The target is ribose-5-phosphate isomerase from the Patescibacteria group.

Target sequence: MRIYMASDHAGFELKRVLAEFLRAQGNEVVDLGPEVLNSGDDYPDYMMPLAQRVVGEGGSFGIAIGGSGEGEAMAANRIQGARAAEYYGGALEVVKISREHNNANILSLGARFVDETQAKEAAALFIATPFSGEERHVRRIAKLDQ

Starting minibinder sequence: GSSDEDEEEVRRRMRRLRRRVKERIRTAPTELQRRAYEEQYENVRQILEAGDESIMRAIVELLQDN

Backbone model:
């Protein structure tokens, strides 16, 4: 699977750990930065290009990692065709539903709220869960891009 | 009993999931669904091959058939 990843300073270390894990699972991970920790960075500078890459390449996924993941998801969702869903470390079923019902193409994680194990479980589940393809979901999703 | 016995059960459930996904490919009613299941099959295969018990357990708990 082609997976684009980005973070801000708050998600920097979790991104590195998760990228290594996903590569070991056999995925092609493209880290869109930052390459070097910059405590003064601004998340839209990474998240909007991430969303553009995901939307521009059908069949790819994105994983965005910040402090809470909220701003990252908001920024990504400003790009038409991006469907970012957030996971906070609770029940993993929300990750499954975001794929099955909503055809989410970007998973947003908050390093302040998930540990490495939770992030790996969420990412693996996100990638392994198919979109259901049911008419009602296709119809509703199409309205997001109108 | 032991964590090894629990891991073997998890592996059996993962192989069962892989088998079910293969059947879903064969019977998918639309091209969209068929491609989604083909992608799922490859991801499930990779997870099983990697052999991380905690990851496999999370997957089967949420994606297993009822």
């Amino acid at each position: 699977m082609r997976i684009y990843m980005a973070s801000d300073h708050a998600g920097f270390e979790l991104k590195r750990v998760l990228a290594e894990f996903l590569r070991a699972q056999g995925n092609e991970v493209v880290d869109l930065g930052p390459e070097v920790l910059n405590s003064g960075d601004d998340y839209p500078d990474y998240m909007m290009p991430l969303a553009q890459r995901v939307v521009g390449e059908g069949g790819s996924f994105g994983i965005a990692i910040g402090g809470s993941g909220e701003g990252e998801a908001m920024a990504a969702n400003r790009i038409q065709g991006a469907r970012a869903a957030e996971y906070y470390g609770g029940a993993l079923e929300v990750v499954k539903i975001s794929r099955e019902h909503n055809n989410a193409n970007i998973l947003s994680l908050g390093a302040r709220f998930v540990d490495e194990t939770q992030a790996k479980e969420a990412a693996a589940l996100f990638i392994a869960t198919p979109f259901s393809g049911e008419e009602r979901h296709v119809r509703r999703i199409a309205k997001l891009d109108q | 009993g032991s964590s090894d016995e629990d891991e073997e059960e998890v592996r059996r459930r993962m192989r069962r999931l892989r088998r079910r996904v293969k059947e879903r490919i064969r019977t998918a009613p639309t091209e969209l669904q068929r491609r989604a299941y083909e992608e799922q099959y490859e991801n499930v295969r990779q997870i099983l091959e990697a052999g991380d018990e905690s990851i496999m357990r999370a997957i089967v708990e949420l994606l297993q058939d009822n």

All structures and binding effects here are computed predictions that experiments have yet to confirm.

## Trial 1: positions 33, 39 and 46

With arginine in place of both Gln33 and Glu39, and asparagine in place of Gln46, the binder is predicted to bind worse than the starting design, our baseline. The arginines preserve a backbone hydrogen bond to target Ser132 and contact with target Met1, respectively. Asn46 leaves target Gly26 to bond to the backbone of Gln25. Binder Leu32, however, loses target Phe131, a hydrophobic contact that may matter more than the new bond.

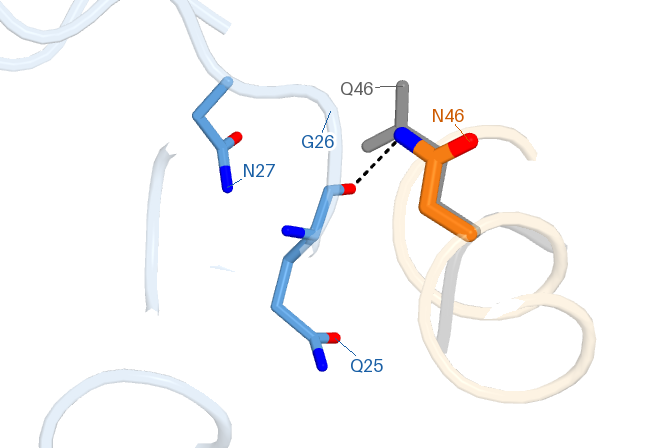
Asparagine in place of Gln46 near target Gln25, Gly26 and Asn27, with the old side chain gray, the new one orange and target residues blue. Each close-up shows one of several predicted models, with close polar atoms joined by dashes; some don't hold up in repeat predictions, and the text doesn't count them.

## Trial 2: positions 43 and 46

Alanine in place of Asn43, with asparagine in place of Gln46, is predicted to bind better, and this design becomes the baseline. Ala43, in the binder's second helix, gives up a backbone hydrogen bond to target Ile127 but still rests against Ile127 and Ala128. Asn46 only grazes the target, while binder Glu42 gains a bond to the backbone of target Met1. A small nonpolar side chain may let the helix settle more snugly, though neither substitution is isolated.

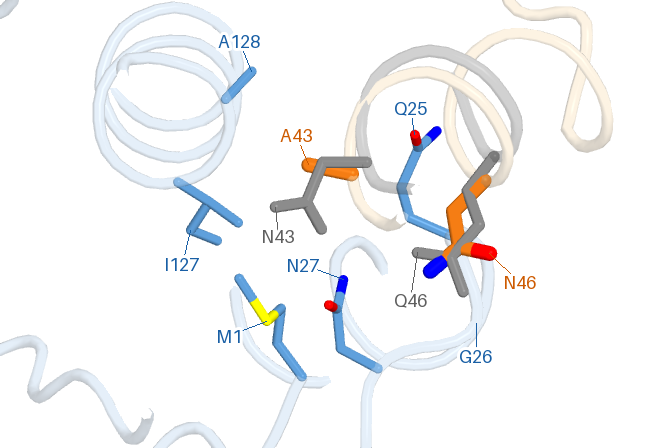
Alanine in place of Asn43 and asparagine in place of Gln46, with target Met1, Gln25, Ile127 and Ala128.

## Trial 3: positions 47 and 50

Serine in place of Ile47 and glutamine in place of Ala50 give a design predicted to bind far worse. It cannot be placed reliably on the target. In the baseline, Ile47 hardly reaches the target and Ala50 lies against target Gln25. Glutamine may crowd that spot, or serine may weaken the binder's own hydrophobic core.

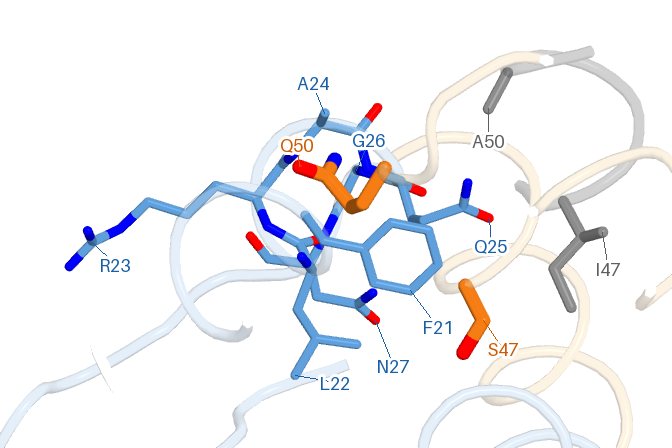
Glutamine in place of Ala50 and serine in place of Ile47, overlaid on the baseline's pose near target Phe21 and Gln25.

## Trial 4: positions 42, 59 and 63

The binder is predicted to bind far worse with glutamine in place of Glu42, tyrosine in place of Ile59 and phenylalanine in place of Leu63. Gln42 lets go of target Met1. In the binder's third helix, Tyr59 trades target Ala124 for Ala128, bonding to its backbone, and Phe63 loses target Leu125 and Ala128. Binder Gln40 also loses its bond to Ala128, suggesting that the rings disturb the fit nearby.

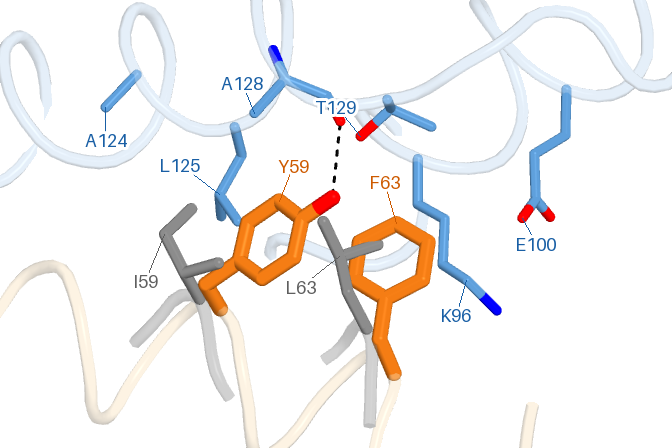
Phenylalanine in place of Leu63 and tyrosine in place of Ile59, beside target Lys96, Leu125 and Ala128.

## Trial 5: positions 50, 52 and 55

Next come tyrosine in place of Ala50, valine in place of Asp52 and phenylalanine in place of Ile55, together predicted to bind far worse. No dependable binding position emerges. Ile55 normally nestles against target Phe21, Lys120 and Glu121, whereas Asp52, in a loop, only skims the target. Adding rings at both 50 and 55 may overfill the space around target Phe21 and Gln25.

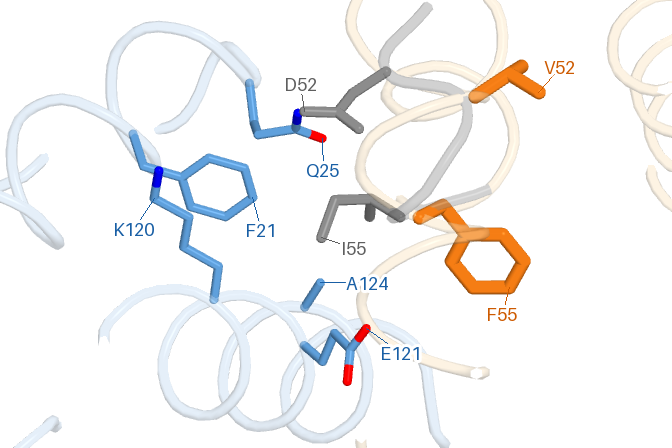
Phenylalanine in place of Ile55 and valine in place of Asp52, overlaid on the baseline's pose near target Phe21 and Gln25.

## Trial 6: positions 39, 55 and 63

A variant with methionine in place of Glu39, tryptophan in place of Ile55 and glutamine in place of Leu63 is predicted to bind far worse. Met39 extends to target Gly59 and Phe61, and Trp55 exchanges target Lys120 for Gln25 and Ala124. Gln63 hydrogen-bonds to target Thr129 but abandons Lys96, Leu125 and Ala128. The added reach apparently fails to compensate for leucine's lost hydrophobic packing, and tryptophan's bulk may carry its own cost.

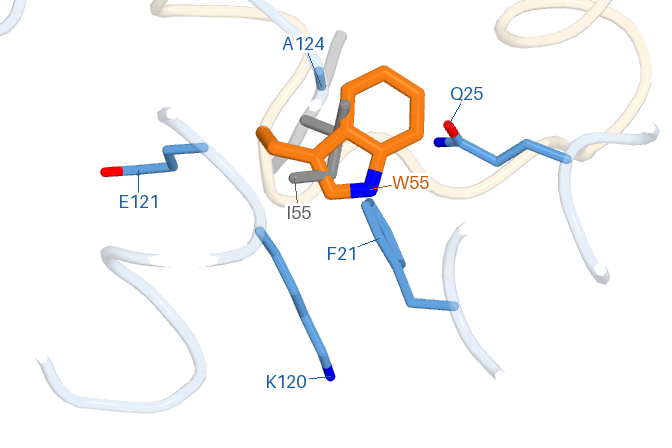
Tryptophan in place of Ile55, among target Phe21, Gln25, Lys120, Glu121 and Ala124.

## Trial 7: positions 36, 47 and 63

Aspartate in place of Ala36, methionine in place of Ile47 and tyrosine in place of Leu63 yield a design predicted to bind worse. Asp36 bonds to the backbone of target Gly59, Met47 reaches target Ala124, Ile127 and Ala128, and Tyr63 bonds to target Thr129 while losing Leu125 and Ala128. The whole binder shifts, and its Leu32, Gln33 and Gln40 lose their links to target Phe131, Ser132 and Ala128. The new contacts seem a poor exchange.

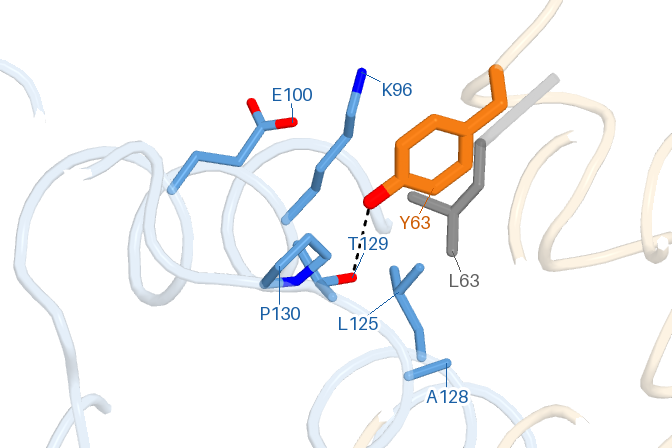
Tyrosine in place of Leu63, near target Lys96, Leu125, Ala128 and Thr129.

## Trial 8: positions 33, 37 and 62

With asparagine in place of Gln33, leucine in place of Tyr37 and methionine in place of Leu62, the design is predicted to bind far worse. The shorter Asn33 loses the bond to target Ser132, and Leu37 loses target Pro130. Met62 keeps leucine's contacts and adds target Glu93. The cost therefore probably lies along the target's Pro130 loop, where proline offers a good surface for an aromatic ring.

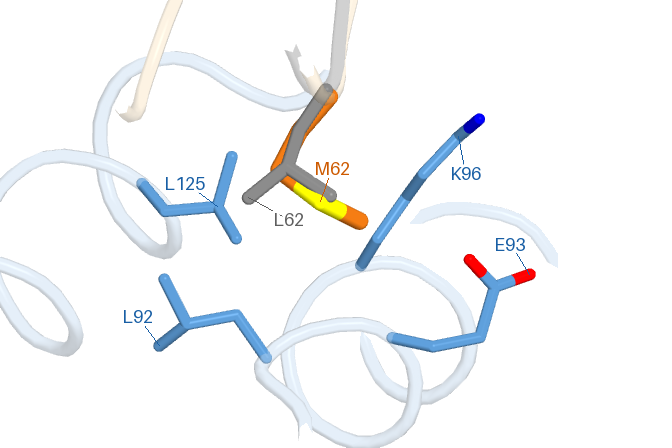
Methionine in place of Leu62, with target Leu92, Glu93, Lys96 and Leu125.

## Trial 9: positions 33, 59 and 63

Given arginine in place of Gln33, valine in place of Ile59 and asparagine in place of Leu63, the binder is predicted to bind worse. Arg33 retains the bond to target Ser132. Val59 swaps target Leu125 for Ala128, and polar Asn63 only brushes the surface that leucine covered. Both smaller residues withdraw from Leu125, plausibly leaving that hydrophobic side chain less buried.

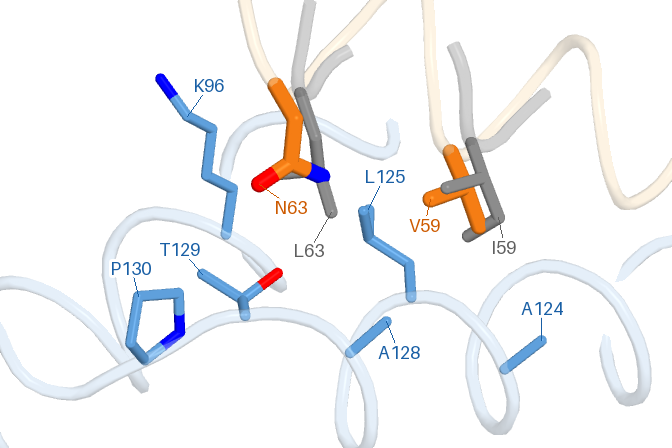
Asparagine in place of Leu63 and valine in place of Ile59, near target Ala124, Leu125 and Ala128.

## Trial 10: positions 36, 43 and 55

This trial puts glycine in place of Ala36, phenylalanine in place of Ala43 and asparagine in place of Ile55, and is predicted to bind far worse. The binder's placement becomes uncertain, so explanations are tentative. Glycine can destabilize a helix, phenylalanine may not fit against target Ile127 and Ala128, and asparagine is a poor partner for target Phe21.

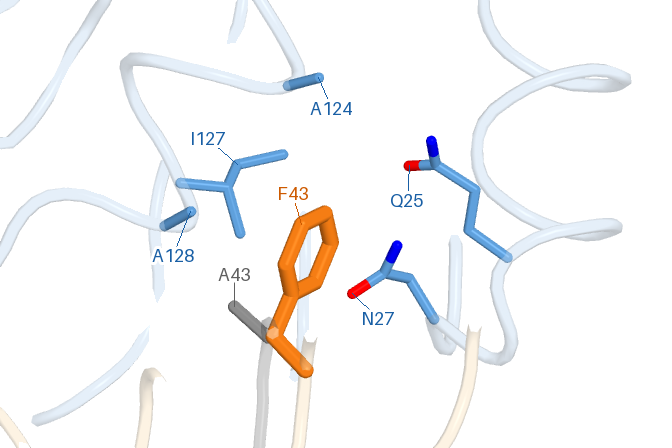
Phenylalanine in place of Ala43, near target Ala124, Ile127 and Ala128.

## Trial 11: positions 33, 40 and 43

Glutamate in place of Gln33, lysine in place of Gln40 and leucine in place of Ala43 produce a binder predicted to bind far worse. It has no convincing docked arrangement. The glutamines bonded to the backbone at target Ser132 and Ala128, and their charged replacements may not reproduce those bonds. Leucine, like phenylalanine, may be too large at 43.

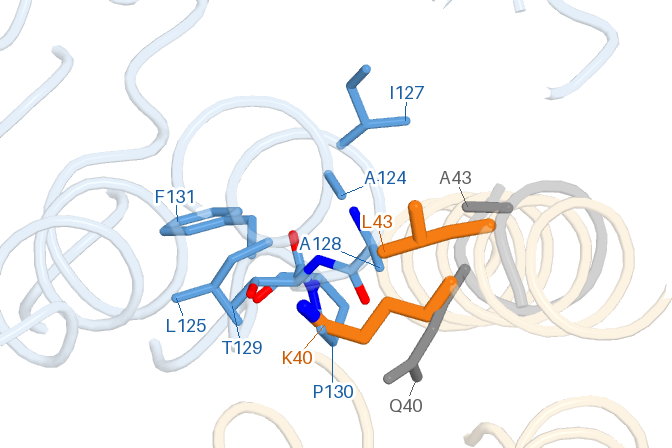
Leucine in place of Ala43 and lysine in place of Gln40, overlaid on the baseline's pose near target Ile127, Ala128 and Pro130.

## Trial 12: positions 39, 54 and 58

With threonine in place of Glu39, arginine in place of Ser54 and threonine in place of Ala58, the binder is predicted to bind better, and becomes the baseline. Thr39 keeps target Met1 and adds Phe61, nonpolar neighbors that may suit it more than a charged glutamate. Where Ser54 and Ala58 scarcely met target Glu121, Arg54 now lies against target Thr117 and Thr58 hydrogen-bonds to Glu121. Together they extend the interface while preserving its center, though their individual contributions are unknown.

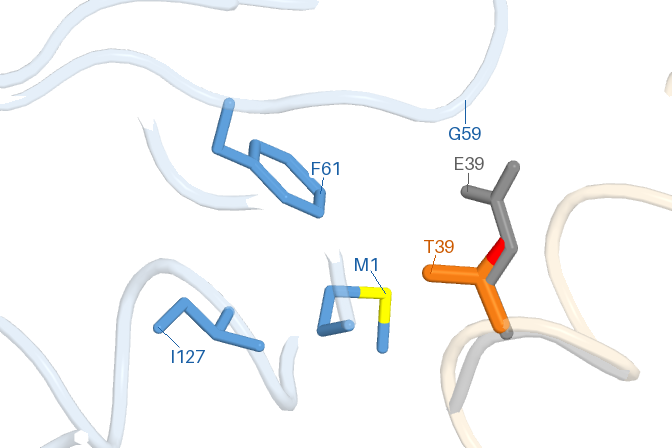
Threonine in place of Glu39, beside target Met1, Gly59, Phe61 and Ile127.

## Trial 13: positions 33 and 62

Arginine in place of Gln33 and tyrosine in place of Leu62 leave predicted binding about the same, and neither is kept. Arg33 maintains the bond to target Ser132 and adds Gly133. Tyr62 retains target Leu92 and Leu125 and adds Glu93. Its bond to target Lys96 survives too, as it uses the binder's backbone. Position 62 seems to have room for a ring.

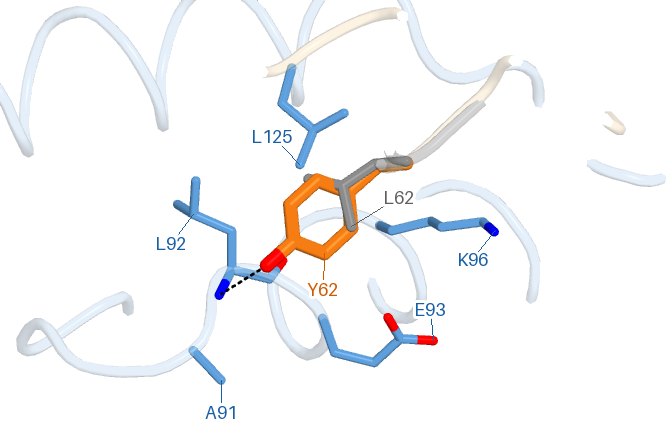
Tyrosine in place of Leu62, with target Leu92, Glu93, Lys96 and Leu125.

## Trial 14: positions 37 and 42

A design carrying isoleucine in place of Tyr37 and arginine in place of Glu42 is predicted to bind far worse. Its position on the target is unresolved. The substitutions remove the ring that meets target Pro130 and reverse the charge beside target Met1. Either could be responsible, and trials 4 and 8 also fared poorly when these positions changed.

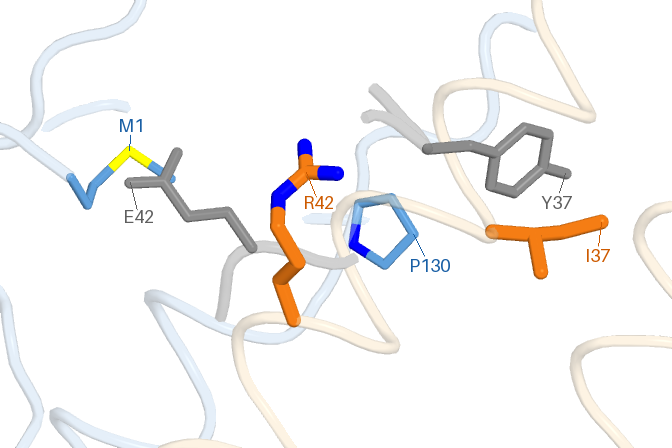
Arginine in place of Glu42 and isoleucine in place of Tyr37, with target Met1 and Pro130.

## Trial 15: positions 43 and 63

With serine in place of Ala43 and phenylalanine in place of Leu63, the binder is predicted to bind worse. Ser43 keeps alanine's contacts but brings a hydroxyl to a nonpolar spot. Phe63 loses target Ala128, and binder Ile59 loses target Ala124. Every replacement tried at 63 has given up close contact with Ala128, suggesting that leucine's shape matters as well as its hydrophobicity.

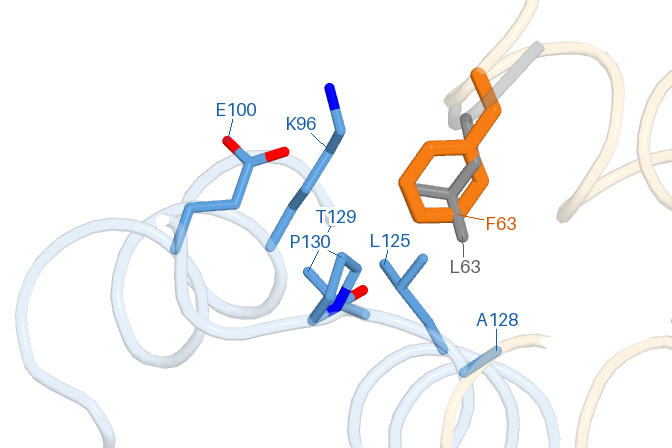
Phenylalanine in place of Leu63, near target Lys96, Leu125, Ala128 and Thr129.

## Trial 16: positions 39 and 66

Predicted binding is essentially unchanged with glutamine in place of Thr39 and aspartate in place of Asn66, so the baseline stands. Gln39 keeps target Met1 and Phe61 and adds a backbone bond to Gly59. Asp66, at the binder's end, loses a faint contact with target Pro130, and binder Ile59 loses target Ala124. These gains and losses may cancel.

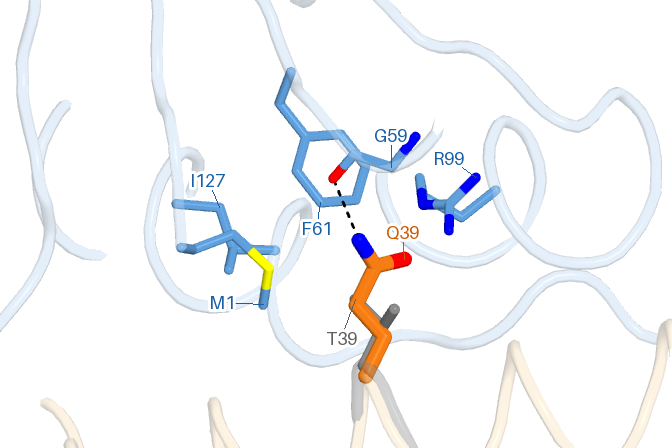
Glutamine in place of Thr39, beside target Met1, Gly59 and Phe61.

## Trial 17: positions 42 and 59

Glutamine in place of Glu42, combined with aspartate in place of Ile59, is predicted to bind far worse. No trustworthy complex forms. Aspartate would put a charge against hydrophobic target Ala124 and Leu125, where shedding its surrounding water should be costly. Gln42 may contribute, having lost target Met1 in trial 4.

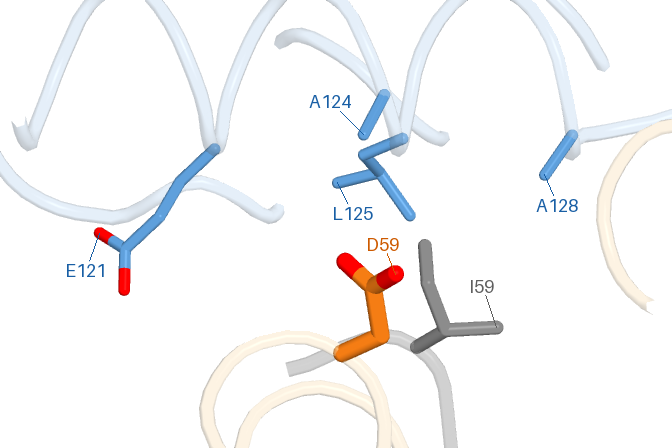
Aspartate in place of Ile59, overlaid on the baseline's pose near target Glu121, Ala124, Leu125 and Ala128.

## Trial 18: positions 54 and 62

With glycine in place of Arg54 and isoleucine in place of Leu62, the design is predicted to bind about as well as the baseline, which is retained. Gly54 loses target Thr117. Ile62 still touches target Leu92, Lys96 and Leu125, but without the backbone bond to Lys96. Neither lost interaction appears essential.

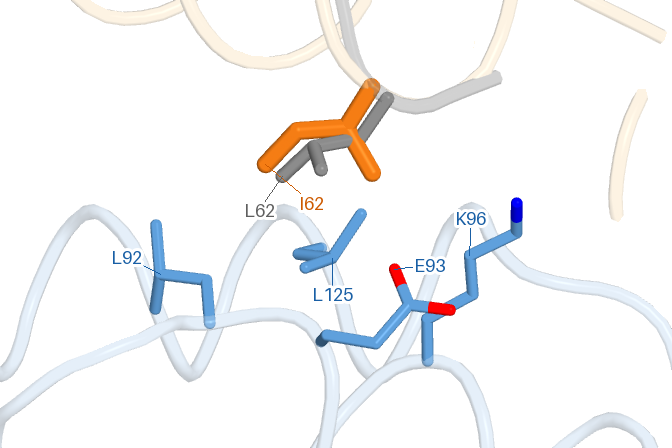
Isoleucine in place of Leu62, with target Leu92, Glu93, Lys96 and Leu125.

## What the predictions favor

The best design comes from trial 12 and carries Thr39, Ala43, Asn46, Arg54 and Thr58. It is predicted to bind far better than the starting design, with a confidently modelled interface.

Final sequence: GSSDEDEEEVRRRMRRLRRRVKERIRTAPTELQRRAYETQYEAVRNILEAGDERIMRTIVELLQDN

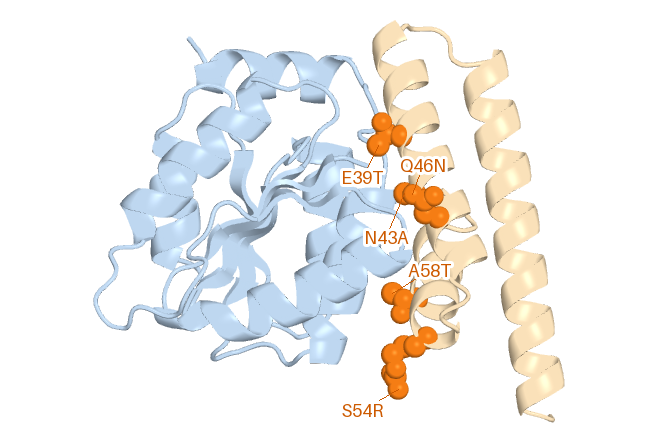
The final complex, with the target pale blue, the binder pale orange and side chains that differ from the start as orange spheres.

Because substitutions came in groups, these preferences are inferences. On the binder's third helix, the predictions favor branched hydrophobic side chains: Ile55 against target Phe21, Ile59 against target Ala124 and Leu125, and Leu63 against target Leu125 and Ala128. Binder Thr58 supplies a hydroxyl for target Glu121, while positions 54 and 62 tolerate variation.

On the second helix, they favor alanine at 43 and 50, uncharged threonine or glutamine at 39, and glutamate at 42 beside target Met1. Binder Leu32 and Tyr37 cover target Phe131 and Pro130, while Gln40 and a long hydrogen-bond donor at 33, glutamine or arginine, engage the target's backbone.

The changes to avoid are bulk at 43 or 50, loss of the ring at 37, and aromatic or polar side chains at 55, 59 or 63. Extra hydrogen bonds are not predicted to make up for disturbing that hydrophobic fit.